The target was the low molecular weight protein arginine phosphatase from Amphibacillus.

Target sequence: MKILFVCTGNTCRSPMAEAILKSKSNFEVQSAGIAAMTGQPTNPKAIDTLKANQIDFSGQSQQLDSELVDWADLILTMTNHHKQVITSHFSSGIDKVFTLKEYTSDDADETWQALKATYLKLEEKRASTSENSTKEEIEACLSEEMAKIRRLEEKLRDLDIVDPFGQNHEAYQQAYQEINSAIDKLIEKLPE

Starting minibinder sequence: SKREIRKLFKIVEKIAEKLVEKFVKKYAKKNGNGTVSEKAKKSLYRQYLLTGLRELHEFLLNQ

Modelled complex:
Amino acid sequence: MKILFVCTGNTCRSPMAEAILKSKSNFEVQSAGIAAMTGQPTNPKAIDTLKANQIDFSGQSQQLDSELVDWADLILTMTNHHKQVITSHFSSGIDKVFTLKEYTSDDADETWQALKATYLKLEEKRASTSENSTKEEIEACLSEEMAKIRRLEEKLRDLDIVDPFGQNHEAYQQAYQEINSAIDKLIEKLPE
Amino acid sequence: SKREIRKLFKIVEKIAEKLVEKFVKKYAKKNGNGTVSEKAKKSLYRQYLLTGLRELHEFLLNQ
């Protein structure tokens, strides 16, 4: 099975994902960037983070193109923005592109059902308020539902892996941990 | 009323379904009658649905 990881520059997140999956499996793995300068080395902080976790890796960036999209059986992006770029520019990739965390989430269905139900409850509750209520009174009445919507939408947005570029070593370690956890779940879902 | 709100929600759901159908037809024409997986259709539906729910909320808030 051929797996392609995608981020922006292909020097930080997607090389770490490539390296981690290669260290744990026999899948054919590549990575690419939606806005990469081809031939850039993997960021030294990413290499150091991988080495601290007993993974030796060297690689060079590559720009995402139609050949890579066609090569992949599954395309896993670091963020929803990367996924949207692929679906907009590479129509042949649409049925095989997901964010890494979206693809590996165990509770996405429950979160989506809860989100829909909470929007319905919010609007039903608003329809029961007086016509003479001020905006402030309506907001206070609906505050529980609004807070729940914010938490559920944030939970869906937490399906992005934060870009560590230009940040310290701890940011790279945090990105590594998120990627590594998602890859462990990915291996459970995929046949080898 | 609750009944009216539930009808509006059903309309938003149907619009999201139609947008997925439109996308699948467009994809098939561009890709030699290629198909879109059920997992990909589900992902598209969810994005269209959320956009519609946010728009409905804003519309009702401003009445």

All structures, and the effect of each sequence change on binding, were inferred computationally rather than measured.

With L61->A swapped into the starting design, the binder ended up with stronger predicted binding. Near the end of binder helix 2, L61 had packed against target R126, which the smaller alanine only grazed. Binder Y27 also lost its packing on target I94. These losses did not explain the gain, although they suggested that a large side chain was unnecessary at position 61. This variant became the template, the best design so far and the basis for further replacements.

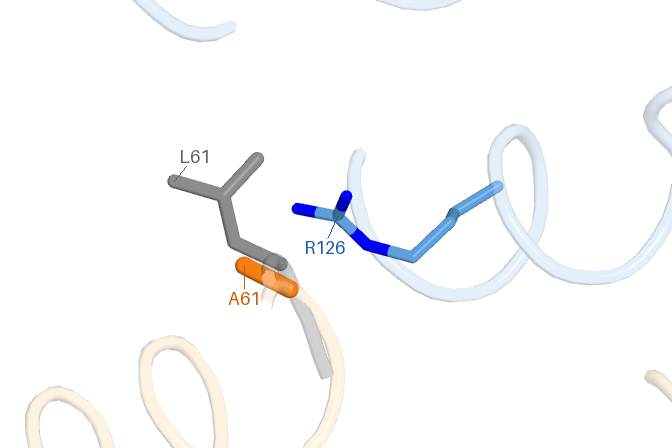
L61->A near target R126, with the old side chain in gray, the new one in orange and target residues in blue. Dashes in these pictures mark polar contacts in a single prediction; the text follows the consensus of the predictions, so the two can differ.

The modelled complex between the target and the F9->L variant was less tight than that of the template. In binder helix 1, F9 had lain against target Y119, L120 and E123, whereas leucine retained only L120. Hydrophobicity alone therefore seemed insufficient, and the broad aromatic ring was probably needed to span this stretch of target helix. F9 was kept.

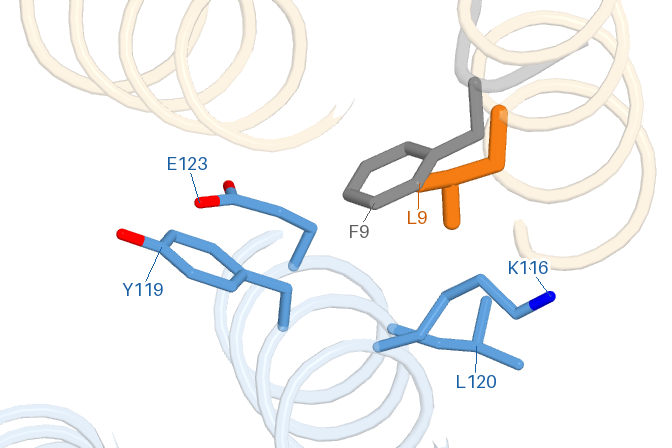
F9->L with target K116, Y119, L120 and E123.

Bearing R6->E + L53->Q, the binder was predicted to bind far less strongly, and it could no longer be placed reliably on the target. R6 in binder helix 1 had formed a salt bridge with target E124, and L53 in helix 2 had packed on target K116 and Y119. Glutamate would be expected to repel E124, while glutamine would put a polar amide against an aromatic ring and the hydrocarbon stem of a lysine. Either could have been responsible, and neither was adopted.

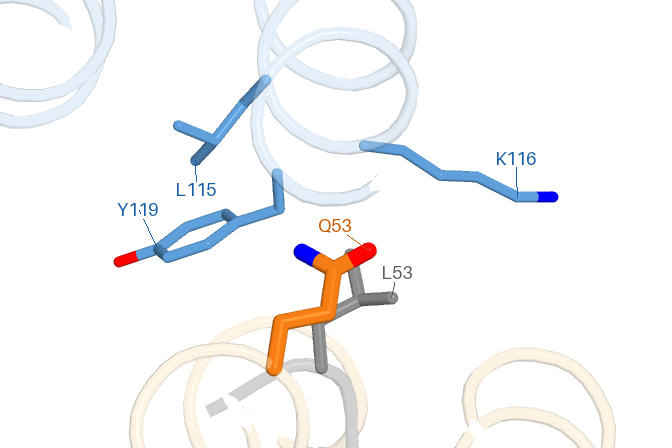
L53->Q with target L115, K116 and Y119.

Y27->T + L50->Y was expected to leave binding about as it was. In binder helix 1, Y27 had rested on target S92 and D95, but threonine only brushed target S91 and I94. In helix 2, L50 had packed on target W112. Tyrosine kept that contact, extended to target L115, Y119 and E153, and hydrogen-bonded to E153. A gain at one site may have offset a loss at the other, or both may have mattered little. The template was unchanged.

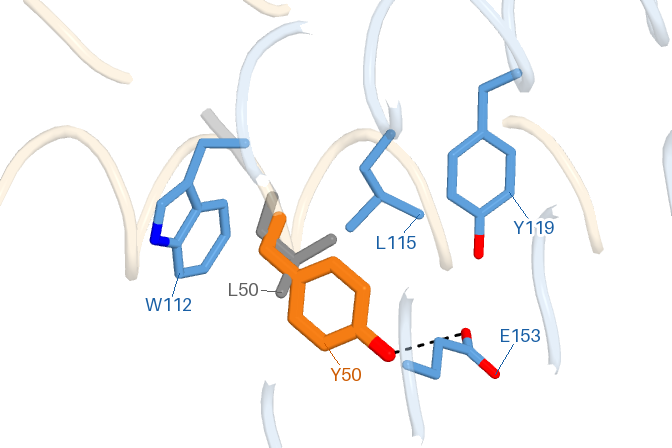
L50->Y with target W112, L115, Y119 and E153.

Predicted affinity after F9->I + L50->W was reduced. Like leucine before it, isoleucine at binder position 9 held target L120 but gave up Y119 and E123. Tryptophan at position 50 added target L115, E153 and L156 to the existing W112 contact. It also hydrogen-bonded to E153, while binder R54 lost its salt bridge to that residue. The earlier F9->L result made removal of the phenyl ring a plausible cause, but the tryptophan's own effect was unresolved. The pair was dropped.

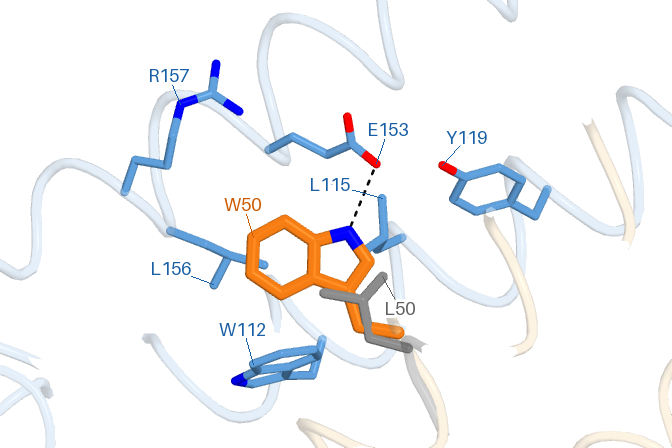
L50->W with target W112, L115, Y119, E153, L156 and R157.

With S37->N swapped in, the binder ended up much like the template in predicted strength. S37, in the loop between the binder's helices, had been only marginally in contact with target D95. The longer asparagine formed a hydrogen bond to the D95 backbone. Such a bond between loops may do little more than replace one to water, and serine was retained.

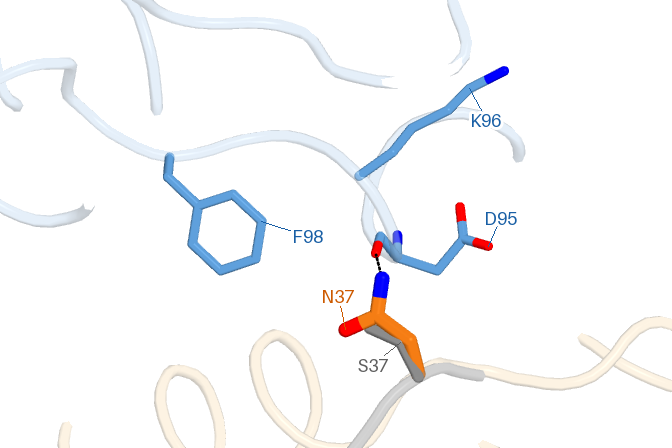
S37->N with target D95, K96 and F98.

The complex with the K2->I + R6->M variant was computed to be less tight than the template's. At the start of binder helix 1, isoleucine packed on target E124 as K2 had done. Methionine could not reproduce the R6 salt bridge to E124 and made only glancing contact with it and with target L120. Binder I5 also lost its packing on E124, although binder Y27 regained target I94 and binder N31 hydrogen-bonded to target S91. Removing positive charge beside a glutamate was a likely cost, but it could not be assigned to either replacement alone. Neither was kept.

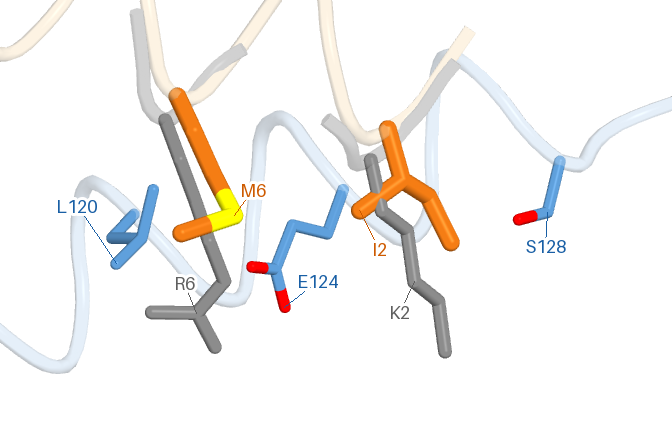
K2->I + R6->M with target L120, E124 and S128.

Bearing L49->I + R54->Y, both in helix 2, the binder was predicted to hold the target less strongly. L49 had only skimmed target K116, and isoleucine packed on target W112 instead. Tyrosine at position 54 gave up the arginine's salt bridge with target E153 for a faint contact with target Y119. The lost charge pair may have outweighed the new packing, though the two were not tested separately. The template stood.

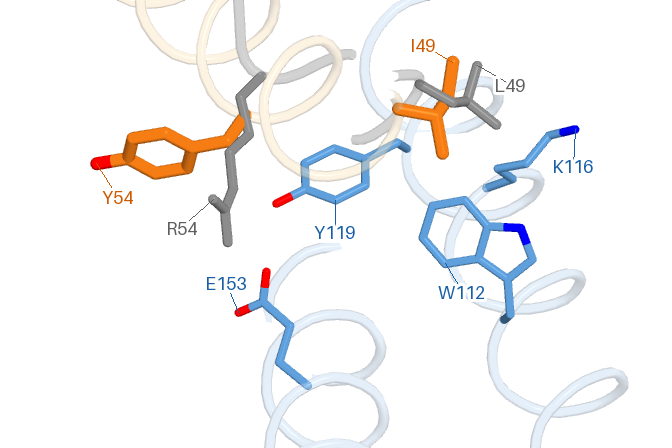
L49->I + R54->Y with target W112, K116, Y119 and E153.

L53->K was expected to weaken binding severely, and the binder again lacked a dependable position on the target. The leucine's packing on target K116 and Y119 was thus implicated without an accompanying replacement. Lysine would bring a positive charge close to K116, but the earlier variant containing neutral glutamine had also fared very poorly. A need for a nonpolar side chain here fitted both results, and L53 was retained.

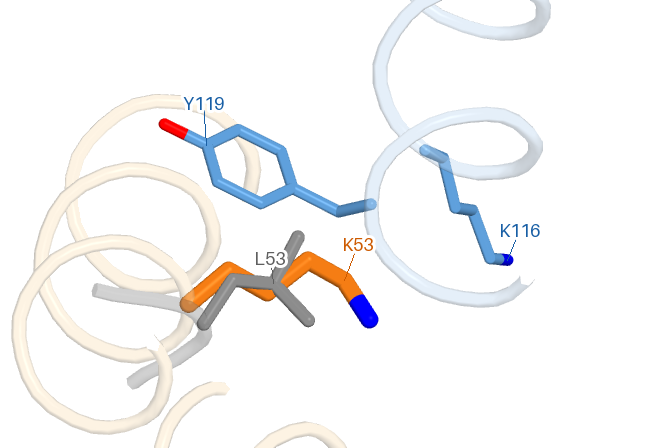
L53->K with target K116 and Y119.

Predicted affinity after K30->R was essentially unchanged. At the end of binder helix 1, K30 had made slight contact with target S91, and arginine found no consistent partner. Binder Y27 recovered its packing on target I94 without evident benefit. The exchange preserved the charge at an apparently peripheral site and was not carried forward.

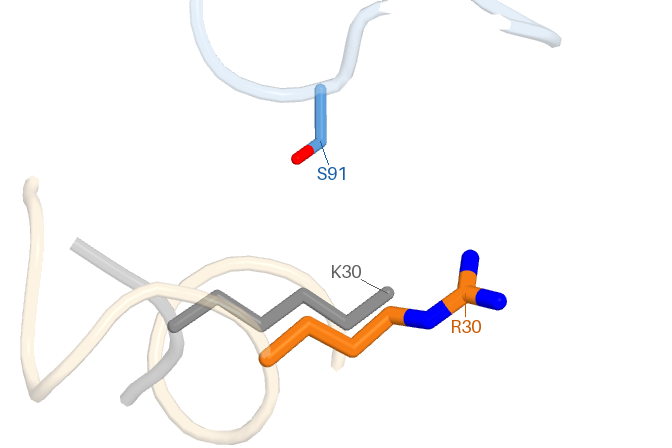
K30->R with target S91.

With T35->Y swapped in, the binder ended up with about the same predicted affinity as the template. Threonine and tyrosine at this binder loop position both lay just at the edge of target D95, so the ring found no surface to cover. Binder Y27 again picked up target I94. T35 was left in place.

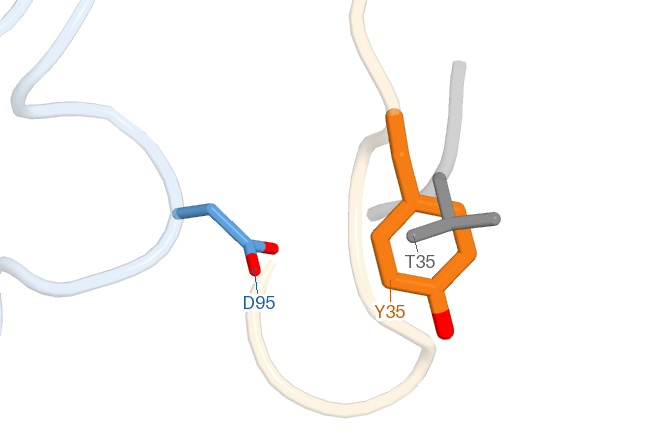
T35->Y with target D95.

The modelled complex with the R6->N + L60->G variant was far less tight than the template's, and the binder shifted on the target. Asparagine at binder position 6 lost the salt bridge to target E124, scarcely reaching it or target L120. Late in helix 2, L60 had packed on target E123, whereas glycine offered only a backbone hydrogen bond to target R126. Binder Y27 now lay against target M1, D73 and P191, and binder R46 lost its packing on target D109. Removing two neighboring anchors may have let the binder slide, and glycine may also have loosened the helix. The variant was discarded.

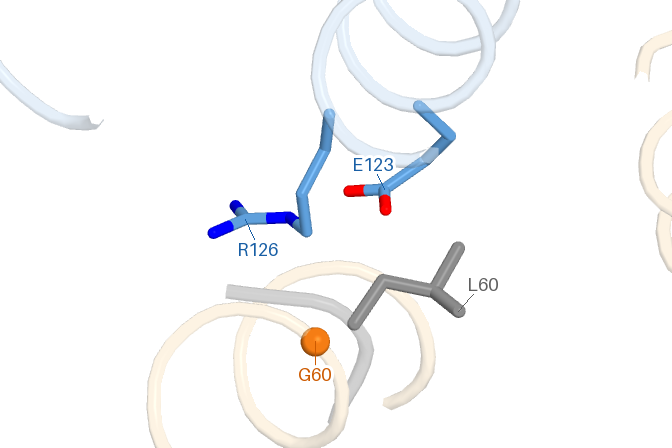
R6->N + L60->G, showing position 60 with target E123 and R126 and the old binder superimposed on the new pose.

Bearing L60->A alone, the binder was predicted to bind less strongly and again changed position. Alanine packed on target R126 in place of E123. Because alanine favors helices, this result pointed to the missing leucine side chain, which probably helped seat the end of helix 2. L60 was kept.

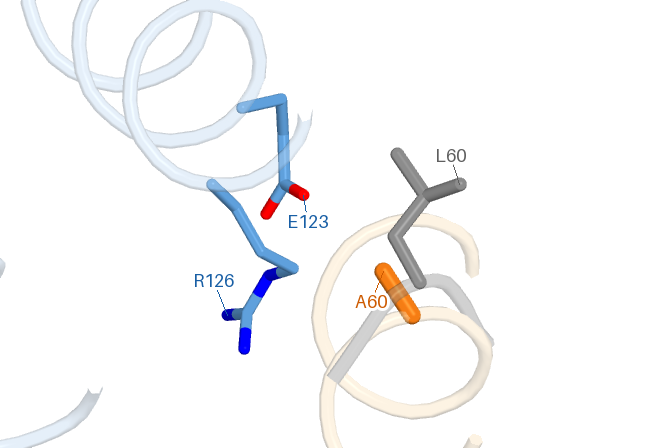
L60->A with target E123 and R126, the old binder superimposed on the new pose.

Q47->R was expected to improve binding. In binder helix 2, Q47 had lightly touched target N80 and W112. Arginine packed on target F98, E102, Y103 and W112, forming a salt bridge with E102 and a hydrogen bond to its backbone. A long cationic side chain plausibly suited this mixture of aromatic and acidic groups. The binder also moved: its K22 formed a salt bridge with target D95, F23 met target D73, Y27 met target M1, and R46 lost its packing on target D109. This variant became the template.

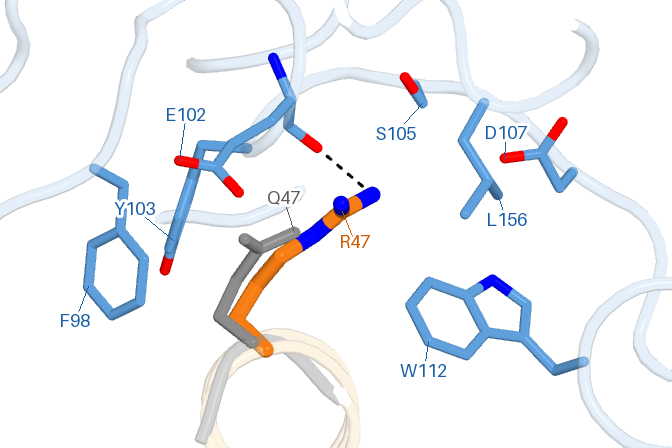
Q47->R with target F98, E102, Y103 and W112, the old binder superimposed on the new pose.

Predicted affinity after R47->G was reduced relative to the new template. Glycine lost the polar bonds to target E102 and most of the surrounding aromatic packing, and binder L50 came away from target L115. New contacts with the target's C-terminal end, from binder Y27 to P191, T35 to E192 and K39 to E188, did not compensate. The result supported a role for the arginine side chain, although glycine could also have destabilized the helix. R47 was retained.

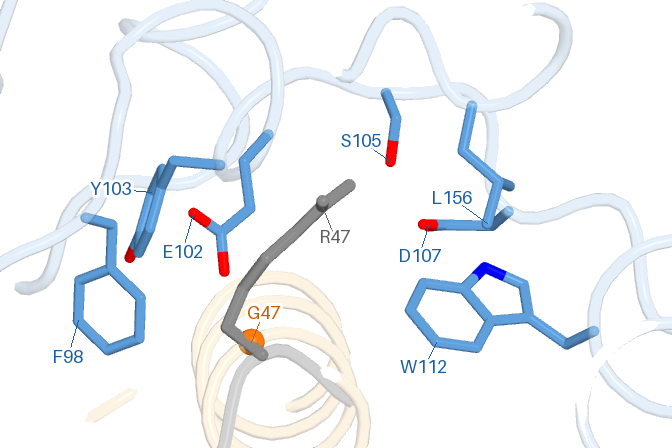
R47->G with target F98, E102, Y103 and W112.

With F23->V + R46->N swapped in, the binder ended up with stronger predicted binding and shifted once more. In binder helix 1, F23 had packed on target M1 and D73, while valine found a hydrophobic partner in target I94. In helix 2, asparagine kept R46's packing on target W112 but not its salt bridge with target D109. Binder Y27 left M1 and D73 for target S91, S92 and I94, and binder K22 lost its salt bridge with target D95. The smaller side chains may have allowed a better overall fit, but neither could be credited individually. Both entered the template.

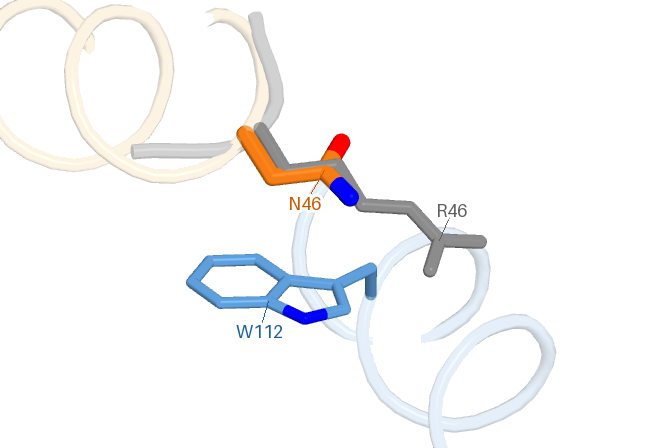
F23->V + R46->N, showing position 46 with target W112 and the old binder superimposed on the new pose.

The complex with the I5->V variant was computed to be about as tight as the template's. In binder helix 1, valine preserved the isoleucine's packing on target E123 and E124 but no longer reached target A127. That contact appeared dispensable, and the template kept I5.

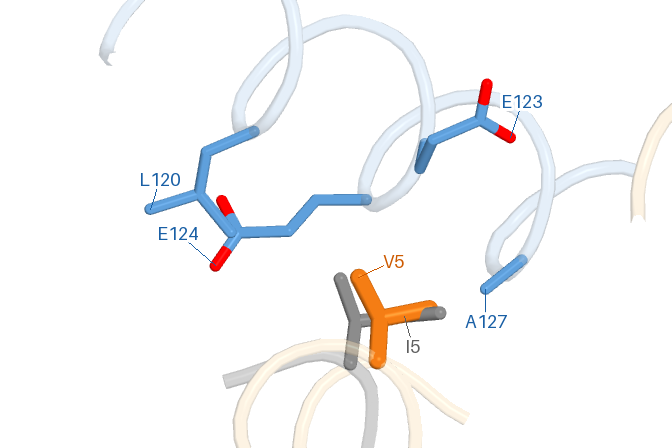
I5->V with target L120, E123, E124 and A127.

The best design therefore carried F23->V + R46->N + Q47->R + L61->A. It was predicted to bind far better than the starting design, and its interface was modelled with confidence.

Final minibinder sequence: SKREIRKLFKIVEKIAEKLVEKVVKKYAKKNGNGTVSEKAKKSLYNRYLLTGLRELHEFLANQ

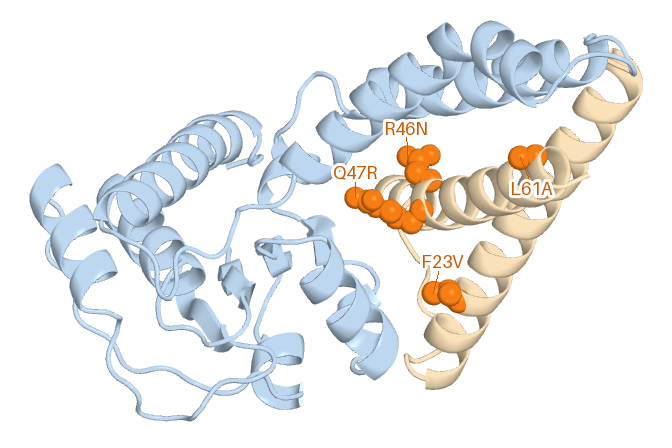
The whole final complex, with the target in pale blue, the binder in pale orange and side chains differing from the start as orange spheres.

Overall, the predictions favored close packing along the target helix from K116 to E123, with an aromatic ring at binder position 9 and leucines at 53 and 60. Binder H57 packed alongside on target Y119 and hydrogen-bonded to target E123 and R126, but was never varied. Arginine was favored at binder position 47, although in the final pose it engaged target N80 and W112 rather than E102. Arginines at binder positions 6 and 54, facing target E124 and E153, also appeared worth keeping, on the evidence of paired replacements only. A short side chain was preferred at 61, and V23 and N46 were favored as a pair, resting on target I94 and W112. The predictions argued against a polar or charged residue at 53, leucine or isoleucine at 9, a shortened side chain at 60 and glycine at 47, and showed no clear benefit from the replacements tried at binder positions 5, 30, 35 and 37.